The target is a DUF4367 domain-containing protein from Mediterraneibacter.

Target sequence: MESIESEDIDEIKAYKDIARVMGDSLVRLKYKPEDMVLKKYSIDSEQRRVTLFYQYGEQVIRYAMYTNSKDSSLGQKTVDNLINEYKVENGEKQIQVKEYEVKNTKEKRYIAEFEYKDVQYQLKGIMEKDEFEKILKNLFFCIKMRKFFKSQLFTYQRTITKEGGR

Starting minibinder sequence: MDPDDLVIEIIKFEIRMKKKGKLTPELKKVVYRLVNYILFNDELYKKVIKAYEEELEAIEKGDPDALKRVLEKVENQ

Structure prediction before any mutation:
């Protein structure tokens, strides 16, 4: 029997858990490369901060959401060199993307940031440019979340706030 | 260093150990506990990053016991 920390996290269920915190503000990754799989997620209901960590080959791709505009963890600069900055279109929305050269390799790191309904989003990782842009072009902006509240107590126990010591 | 960046590096280490056939149930538990400390406790995060930096050479060399030593340092105050 595998634990929730194993290779087989049900992403649909993860987004149900997230929807209870983020509501109509939730923006989901609808498209992902086939070998990009959810490995870990955390939900901090008190701070309304959500982070998903995807394995993609030997890399980890991070997708984060937060409502506090002063949360510096999403605004911290990488030590890599910025080499390009451009926008990717998703319908009427334009998403700012920064491209960084990873030190001592030929790999590129991409950071995309956008806002939706007062929630700040960041997608960050080392991957192919075209795949990174395809993720952004296929973001799914949720309309309603009413269906998810019916099961909220059962689901929150797996990713709950403040489970550790007090 | 951003706490999420440290989490990323720890997960990448787990991925490398699995690829090398060195990912044990014990190491999975170590990774799980370190990640939770980093994400949910600012004081523990500071201890984790200090211990991580002390083990950085072993981590880069792929020593499968390096993160266990990180955890022990954090938990043995």
């Amino acid at each position: 029997m595998e634990s929730i920390e194993s290779e087989d996290i049900d992403e649909i269920k993860a987004y149900k858990d997230i929807a209870r915190v983020m509501g109509d503000s939730l923006v989901r990754l609808k498209y992902k490369p086939e070998d990009m799989v959810l490995k870990k997620y955390s939900i901090d209901s008190e701070q309304r901060r959500v982070t998903l960590f995807y394995q993609y080959g030997e890399q980890v791709i991070r997708y984060a959401m937060y409502t506090n505009s002063k949360d510096s963890s999403l605004g911290q600069k990488t030590v890599d060199n910025l080499i390009n900055e451009y926008k990717v279109e998703n319908g009427e929305k334009q998403i700012q993307v920064k491209e960084y050269e990873v030190k001592n390799t030929k790999e590129k790191r991409y950071i995309a940031e956008f806002e939706y309904k007062d929630v700040q989003y960041q997608l960050k990782g080392i991957m192919e440019k075209d795949e990174f842009e395809k993720i952004l072009k296929n973001l799914f902006f949720c309309i309603k979340m009413r269906k998810f509240f019916k099961s909220q107590l059962f689901t929150y126990q797996r990713t709950i706030t403040k489970e550790g010591g007090r | 260093m951003d706490p999420d960046d440290l989490v990323i590096e720890i997960i990448k280490f787990e991925i490398r150990m699995k690829k090398k056939g060195k990912l044990t149930p014990e190491l999975k538990k170590v990774v799980y506990r370190l990640v939770n400390y980093i994400l949910f406790n600012d004081e523990l995060y500071k201890k984790v990053i200090k211990a991580y930096e002390e083990e950085l050479e072993a981590i880069e060399k792929g020593d499968p016991d390096a993160l266990k030593r990180v955890l022990e340092k954090v938990e043995n105050q």

Nothing here has been tested at the bench: all structures and effects on binding are a model's predictions.

What verdict would you give D to E at position 2 of the binder for binding the target?

Prediction: Neutral; binding is about flat. This loop residue only grazes the target's R62, S73 and Q76, and the longer E finds no lasting partner. The binder's K12 also leaves target V60, at no apparent cost. The starting design remains the baseline.

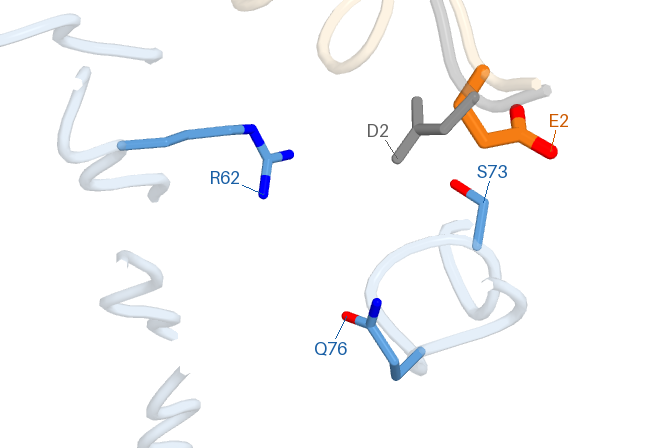
D to E at binder position 2 near target R62, S73 and Q76, with the old side chain gray, the new one orange and target residues blue. These views use one predicted model apiece and draw its polar contacts as dashes; the discussion ignores those that don't recur across predictions.

For the mutant with D to S at position 2, I to K at 8, K to M at 18 and Y to E at 32, which way does binding move?

Prediction: Downward; binding deteriorates, and the model cannot place the binder reliably. I8, on helix 1, lies against the target's F53, V60 and R62, whereas the other three residues only skim the surface. A positive charge beside two hydrophobic side chains and an arginine is a plausible culprit, though the four mutations cannot be separated. The baseline stands.

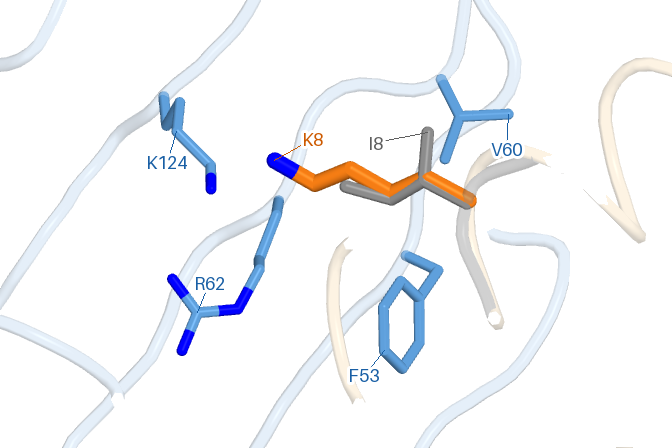
I to K at position 8, overlaid on the earlier pose, with target F53, V60, R62 and K124.

Are I to F at position 11 and K to L at 19 likely to strengthen binding?

Prediction: Yes, likely. Both sit on helix 1. I11 touches the target's F53 and V60; the larger F keeps F53 and trades V60 for K39 and K40, whose long hydrocarbon stems can suit an aromatic ring. L19 still rests against target E58 but gives up the salt bridge, and the binder's K12 leaves target V60. Neither mutation can claim the gain alone, and both enter the baseline.

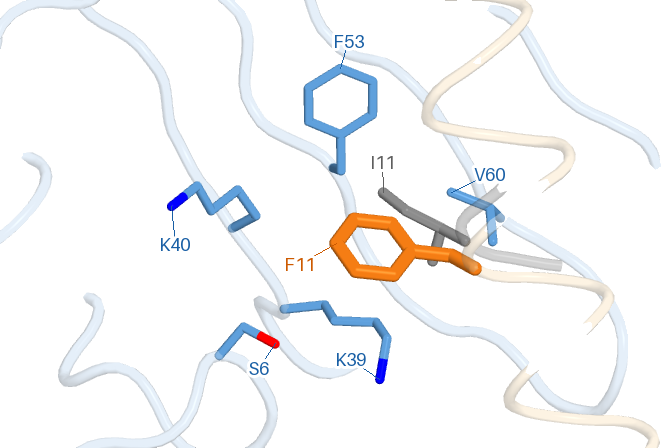
I to F at position 11, with target S6, K39, K40, F53 and V60.

How would you judge N to D at position 41?

Prediction: Strongly unfavourable; binding drops sharply, with no dependable docking. N41 lies in a loop and has no regular partner on the target, so the contacts do not explain the loss. The mutation is dropped.

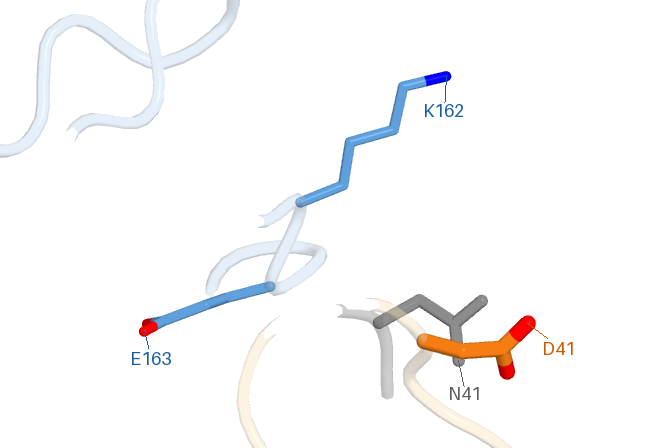
N to D at position 41, overlaid on the earlier pose, with target K162 and E163.

For L to F at position 23, what is the direction of any change in binding?

Prediction: Downward; binding weakens. Neither side chain at this loop position holds on to the target. In the mutant, however, the binder's K18 comes close to the target's K39, and repulsion between the two positive charges may contribute. The baseline keeps L23.

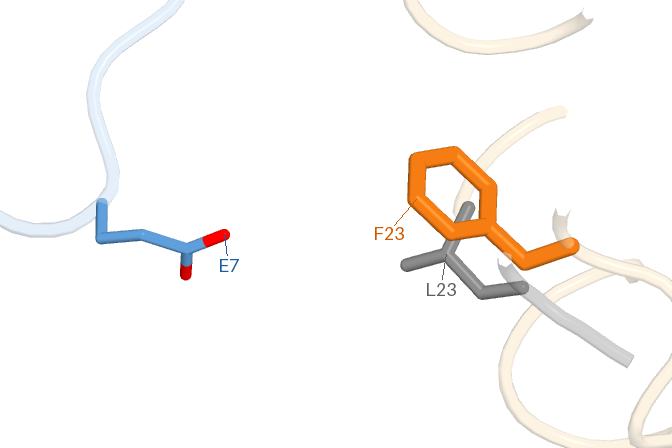
L to F at position 23, with target E7.

Is Y to E at position 32 likely to strengthen binding?

Prediction: Yes, likely. In the current baseline, Y32 on helix 2 hydrogen-bonds to the backbone of the target's I4 and S6 and leans on E5 and S6. E32 gives all this up without finding a stable replacement, so the contacts offer no clear reason for the gain. This mutation was part of the earlier four-mutation setback, a reminder that a group's outcome does not describe each member. E32 joins the baseline.

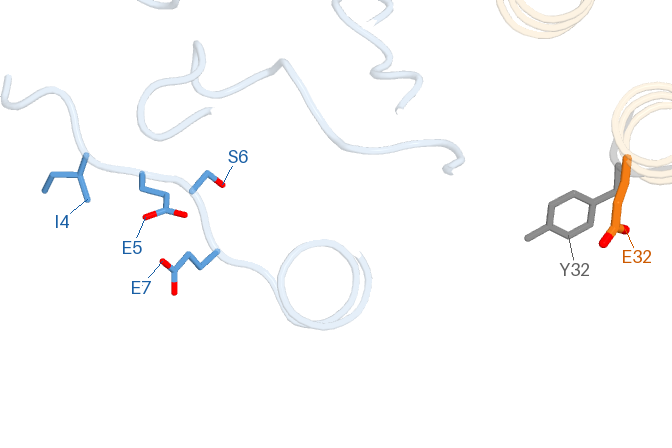
Y to E at position 32, with target I4, E5, S6 and E7.

What is your verdict on P to A at position 3 together with K to V at 28?

Prediction: Unfavourable; binding goes down. Neither position 3 on helix 1 nor position 28 on helix 2 engages the target consistently, before or after. The binder settles differently on the target, which suggests an indirect effect. The pair is set aside.

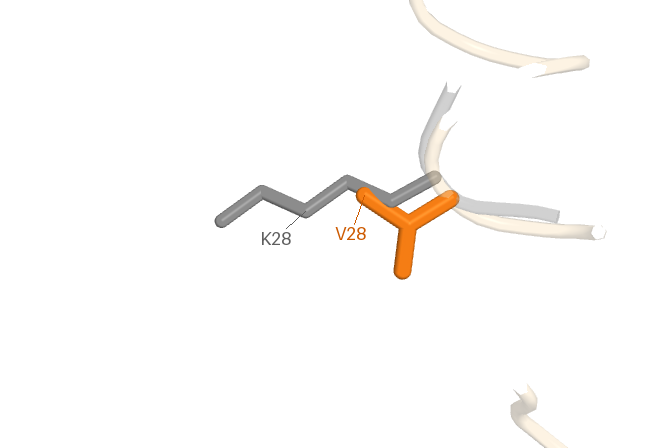
K to V at position 28, with no target residue near enough to draw.

Which way does binding go with K to V at position 28 alone?

Prediction: Steeply downward, and the binder's placement becomes uncertain. K28 has no persistent target contact to lose in this baseline. V is less suited to helices than K, so it may unsettle helix 2. The milder loss with A3 present hints that the two mutations influence each other. The baseline is unchanged.

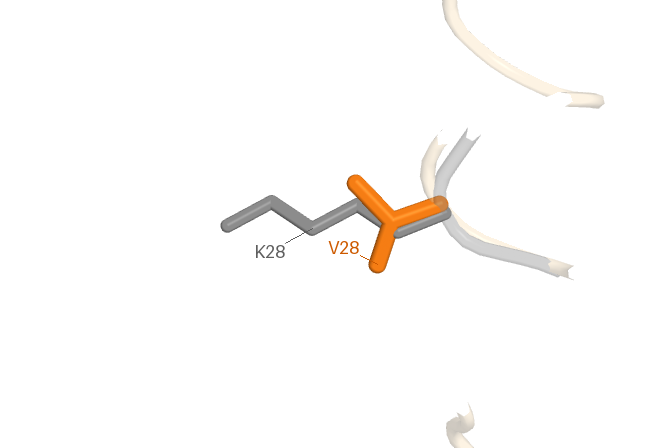
K to V at position 28, overlaid on the earlier pose, with no target residue in range.

Would N to D at position 36 be likely to strengthen binding?

Prediction: No, it probably weakens it. N36 on helix 2 hydrogen-bonds to the target's K40, and D turns that link into a salt bridge. Opposite charges attract, but a charged group also costs more to strip of water, which may outweigh the benefit here. N36 stays.

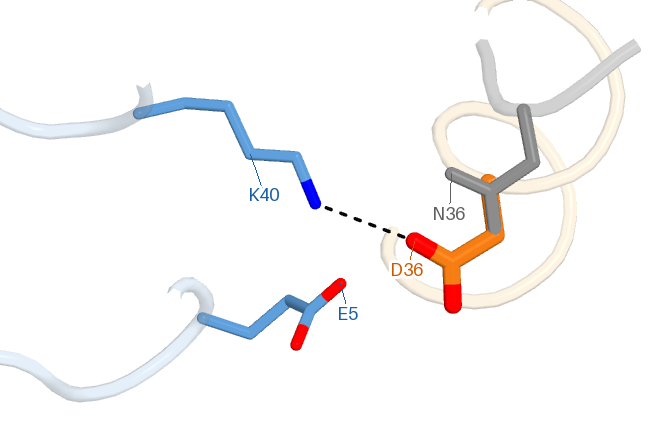
N to D at position 36, with target E5 and K40.

What verdict would you give I to A at position 15?

Prediction: Favourable; binding goes up. I15 on helix 1 meets the target's Q55 and E58, and A retains only E58. Meanwhile the binder's L39 gains contact with target F53, and its F40 with target S42. Removing bulk beside two polar residues may let the helices seat more comfortably. A15 is carried forward.

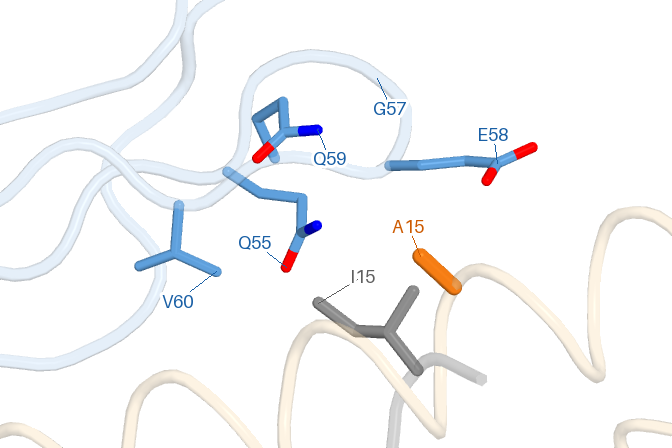
I to A at position 15, with target Q55, G57, E58, Q59 and V60.

For P to A at position 3, F to Y at 11, K to V at 28 and F to E at 40, what is the direction of any change?

Prediction: Upward; binding improves, and the binder shifts on the target. Y11 stays against the target's K39 and K40 but leaves F53, as does the binder's L39. V28 loses a salt bridge that K28 makes to target E7 in this baseline, E40 lets go of target S42, and A3 remains out of contact.

These losses do not explain the gain, and no single mutation can be credited. A3 and V28 were predicted to hurt on an earlier baseline, so their effect may depend on the rest of the sequence. All four enter the baseline.

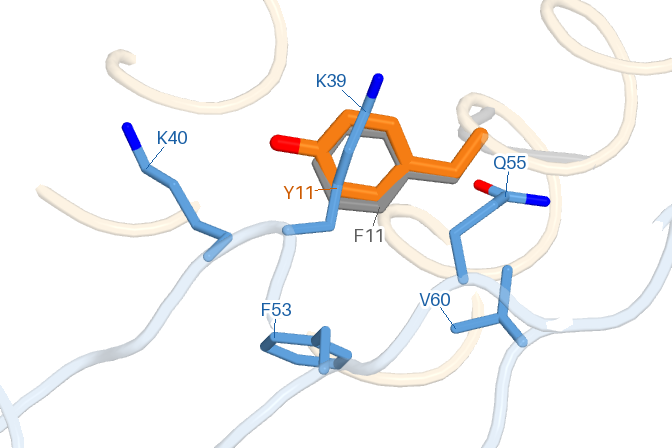
F to Y at position 11, with target K39, K40, F53, Q55 and V60.

Are E to V at position 9 and E to D at 14 likely to strengthen binding?

Prediction: No, they probably weaken it greatly, leaving no trustworthy arrangement of the complex. On helix 1, E9 has no fixed target partner, while E14 forms a salt bridge with the target's K39. The shorter D may not reach, and both replacements favour helices less than E does. Neither is kept.

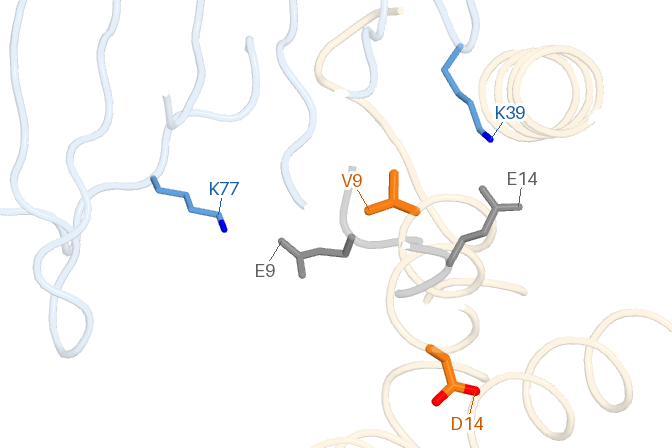
E to D at position 14 and E to V at 9, overlaid on the earlier pose, with target K39 and K77.

How would you judge D to S at position 5 with V to W at 35?

Prediction: Very unfavourable; binding falls heavily, and the model is unsure where the binder sits. D5 on helix 1 pairs with the target's K124, a salt bridge that neutral S cannot make. V35 on helix 2 fits against target K40, where W may be too large. Either could be responsible, and the baseline holds.

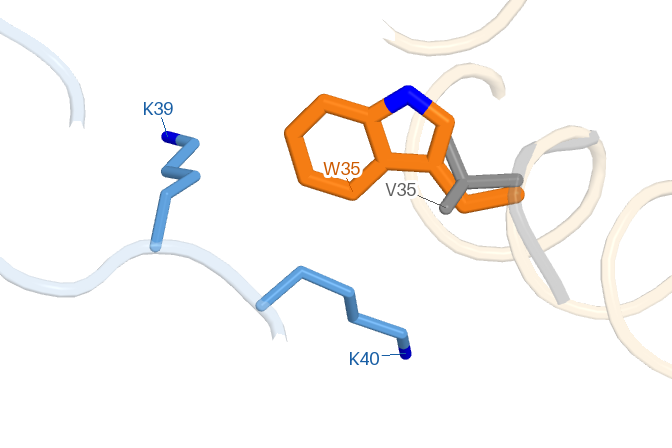
V to W at position 35, overlaid on the earlier pose, with target K39 and K40.

Which way does binding move with D to I at position 4?

Prediction: Sharply downward. D4 on helix 1 forms salt bridges with the target's R49 and R62, hydrogen-bonds to T51, and nestles against F53 and R62. I keeps only nonpolar contact with T51 and F53. The binder moves, and its D5 loses the bridge to target K124. This single mutation suggests that the negative charge anchors the start of the helix. D4 is retained.

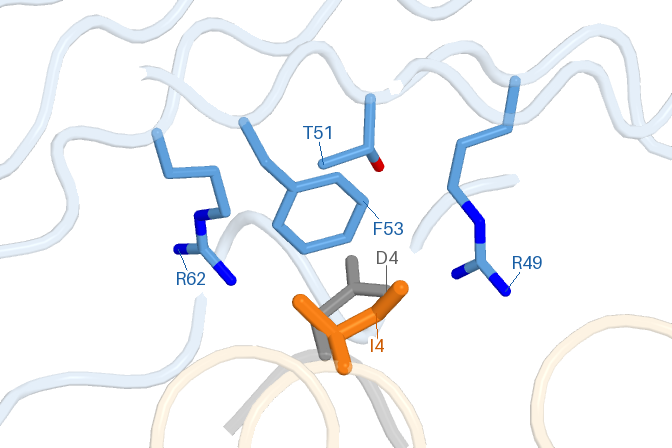
D to I at position 4, with target R49, T51, F53 and R62.

Are D to E at position 5, Y to R at 11, K to L at 12 and E to A at 14 likely to strengthen binding?

Prediction: No, they probably weaken it severely, and no convincing docking emerges. All four lie on helix 1. R11 brings positive charge to the target's K39 and K40 just as A14 removes the acid paired with K39, a plausible source of repulsion. E5 lengthens the side chain that bridges to target K124, while K12 only brushes target E58, Q59 and V60. The blame cannot be divided, and none is adopted.

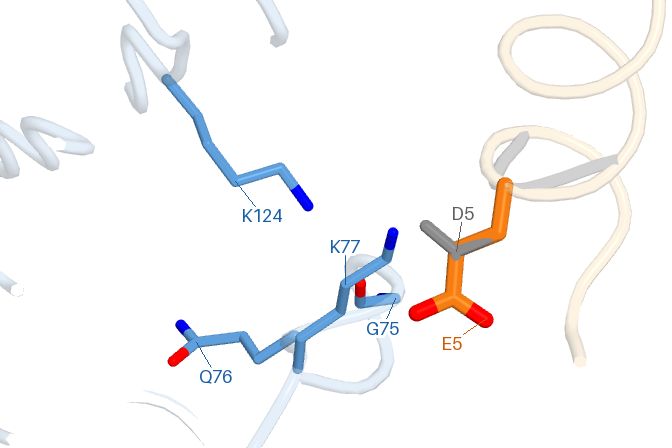
D to E at position 5, overlaid on the earlier pose, with target G75, Q76, K77 and K124.

What verdict would you give D to S at position 2, D to Q at 4, K to L at 12 and A to I at 15?

Prediction: Strongly unfavourable; binding drops steeply, and the binder has no reliable position. Q4 is polar but lacks the charge that pairs with the target's R49 and R62, and I15 restores bulk beside target E58. Both echo earlier single mutations, though neither is isolated here. D2 and K12 have little or no target contact to lose. The baseline stays.

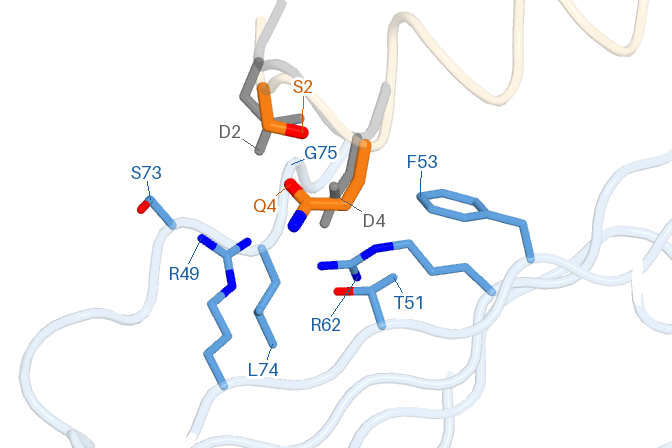
D to Q at position 4 and D to S at 2, overlaid on the earlier pose, with target R49, T51, F53, R62, S73, L74 and G75.

The best design overall is the mutant that introduced Y11 and E40. It differs from the start by A3, Y11, A15, L19, V28, E32 and E40, and is predicted to bind far better, with a confidently modelled interface.

Final sequence: MDADDLVIEIYKFEARMKLKGKLTPELVKVVERLVNYILENDELYKKVIKAYEEELEAIEKGDPDALKRVLEKVENQ

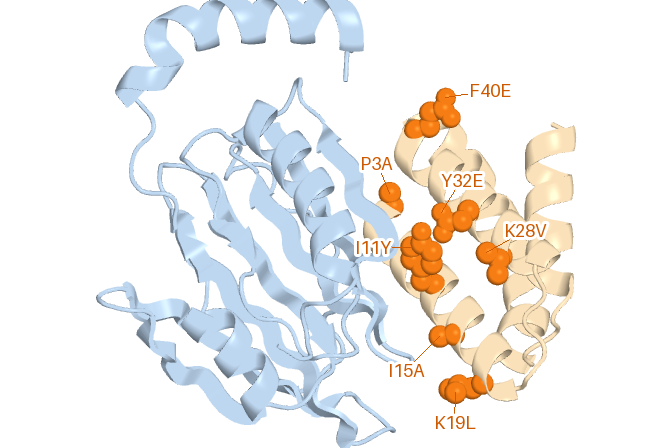
The final complex, with the target pale blue, the binder pale orange and the side chains that differ from the start as orange spheres.

The predictions favour a binder that meets the positive charges on this target's strands with well-placed acids around a small hydrophobic patch. On helix 1, D4 engages target R49, R62 and T51, D5 pairs with K124, and E14 with K39. The binder's V7 and I8 cover target F53, with I8 also reaching V60 and R62. An aromatic residue at 11 lies along target K39 and K40, while a small A15 and a nonpolar L19 rest against E58.

On helix 2, the binder's V35, L39 and neutral N36 surround target K40, with L39 also touching S42. E32 adds a salt bridge to K40 in the final model.

The predictions most clearly discourage losing the charge at binder position 4, adding one at 36, or restoring bulk at 15. Less certainly, they warn against positive residues at 8 or 11, a large one at 35, and changes to the acids at 5 and 14. They also favour keeping the binder's L23 and N41, although neither is in steady contact with the target.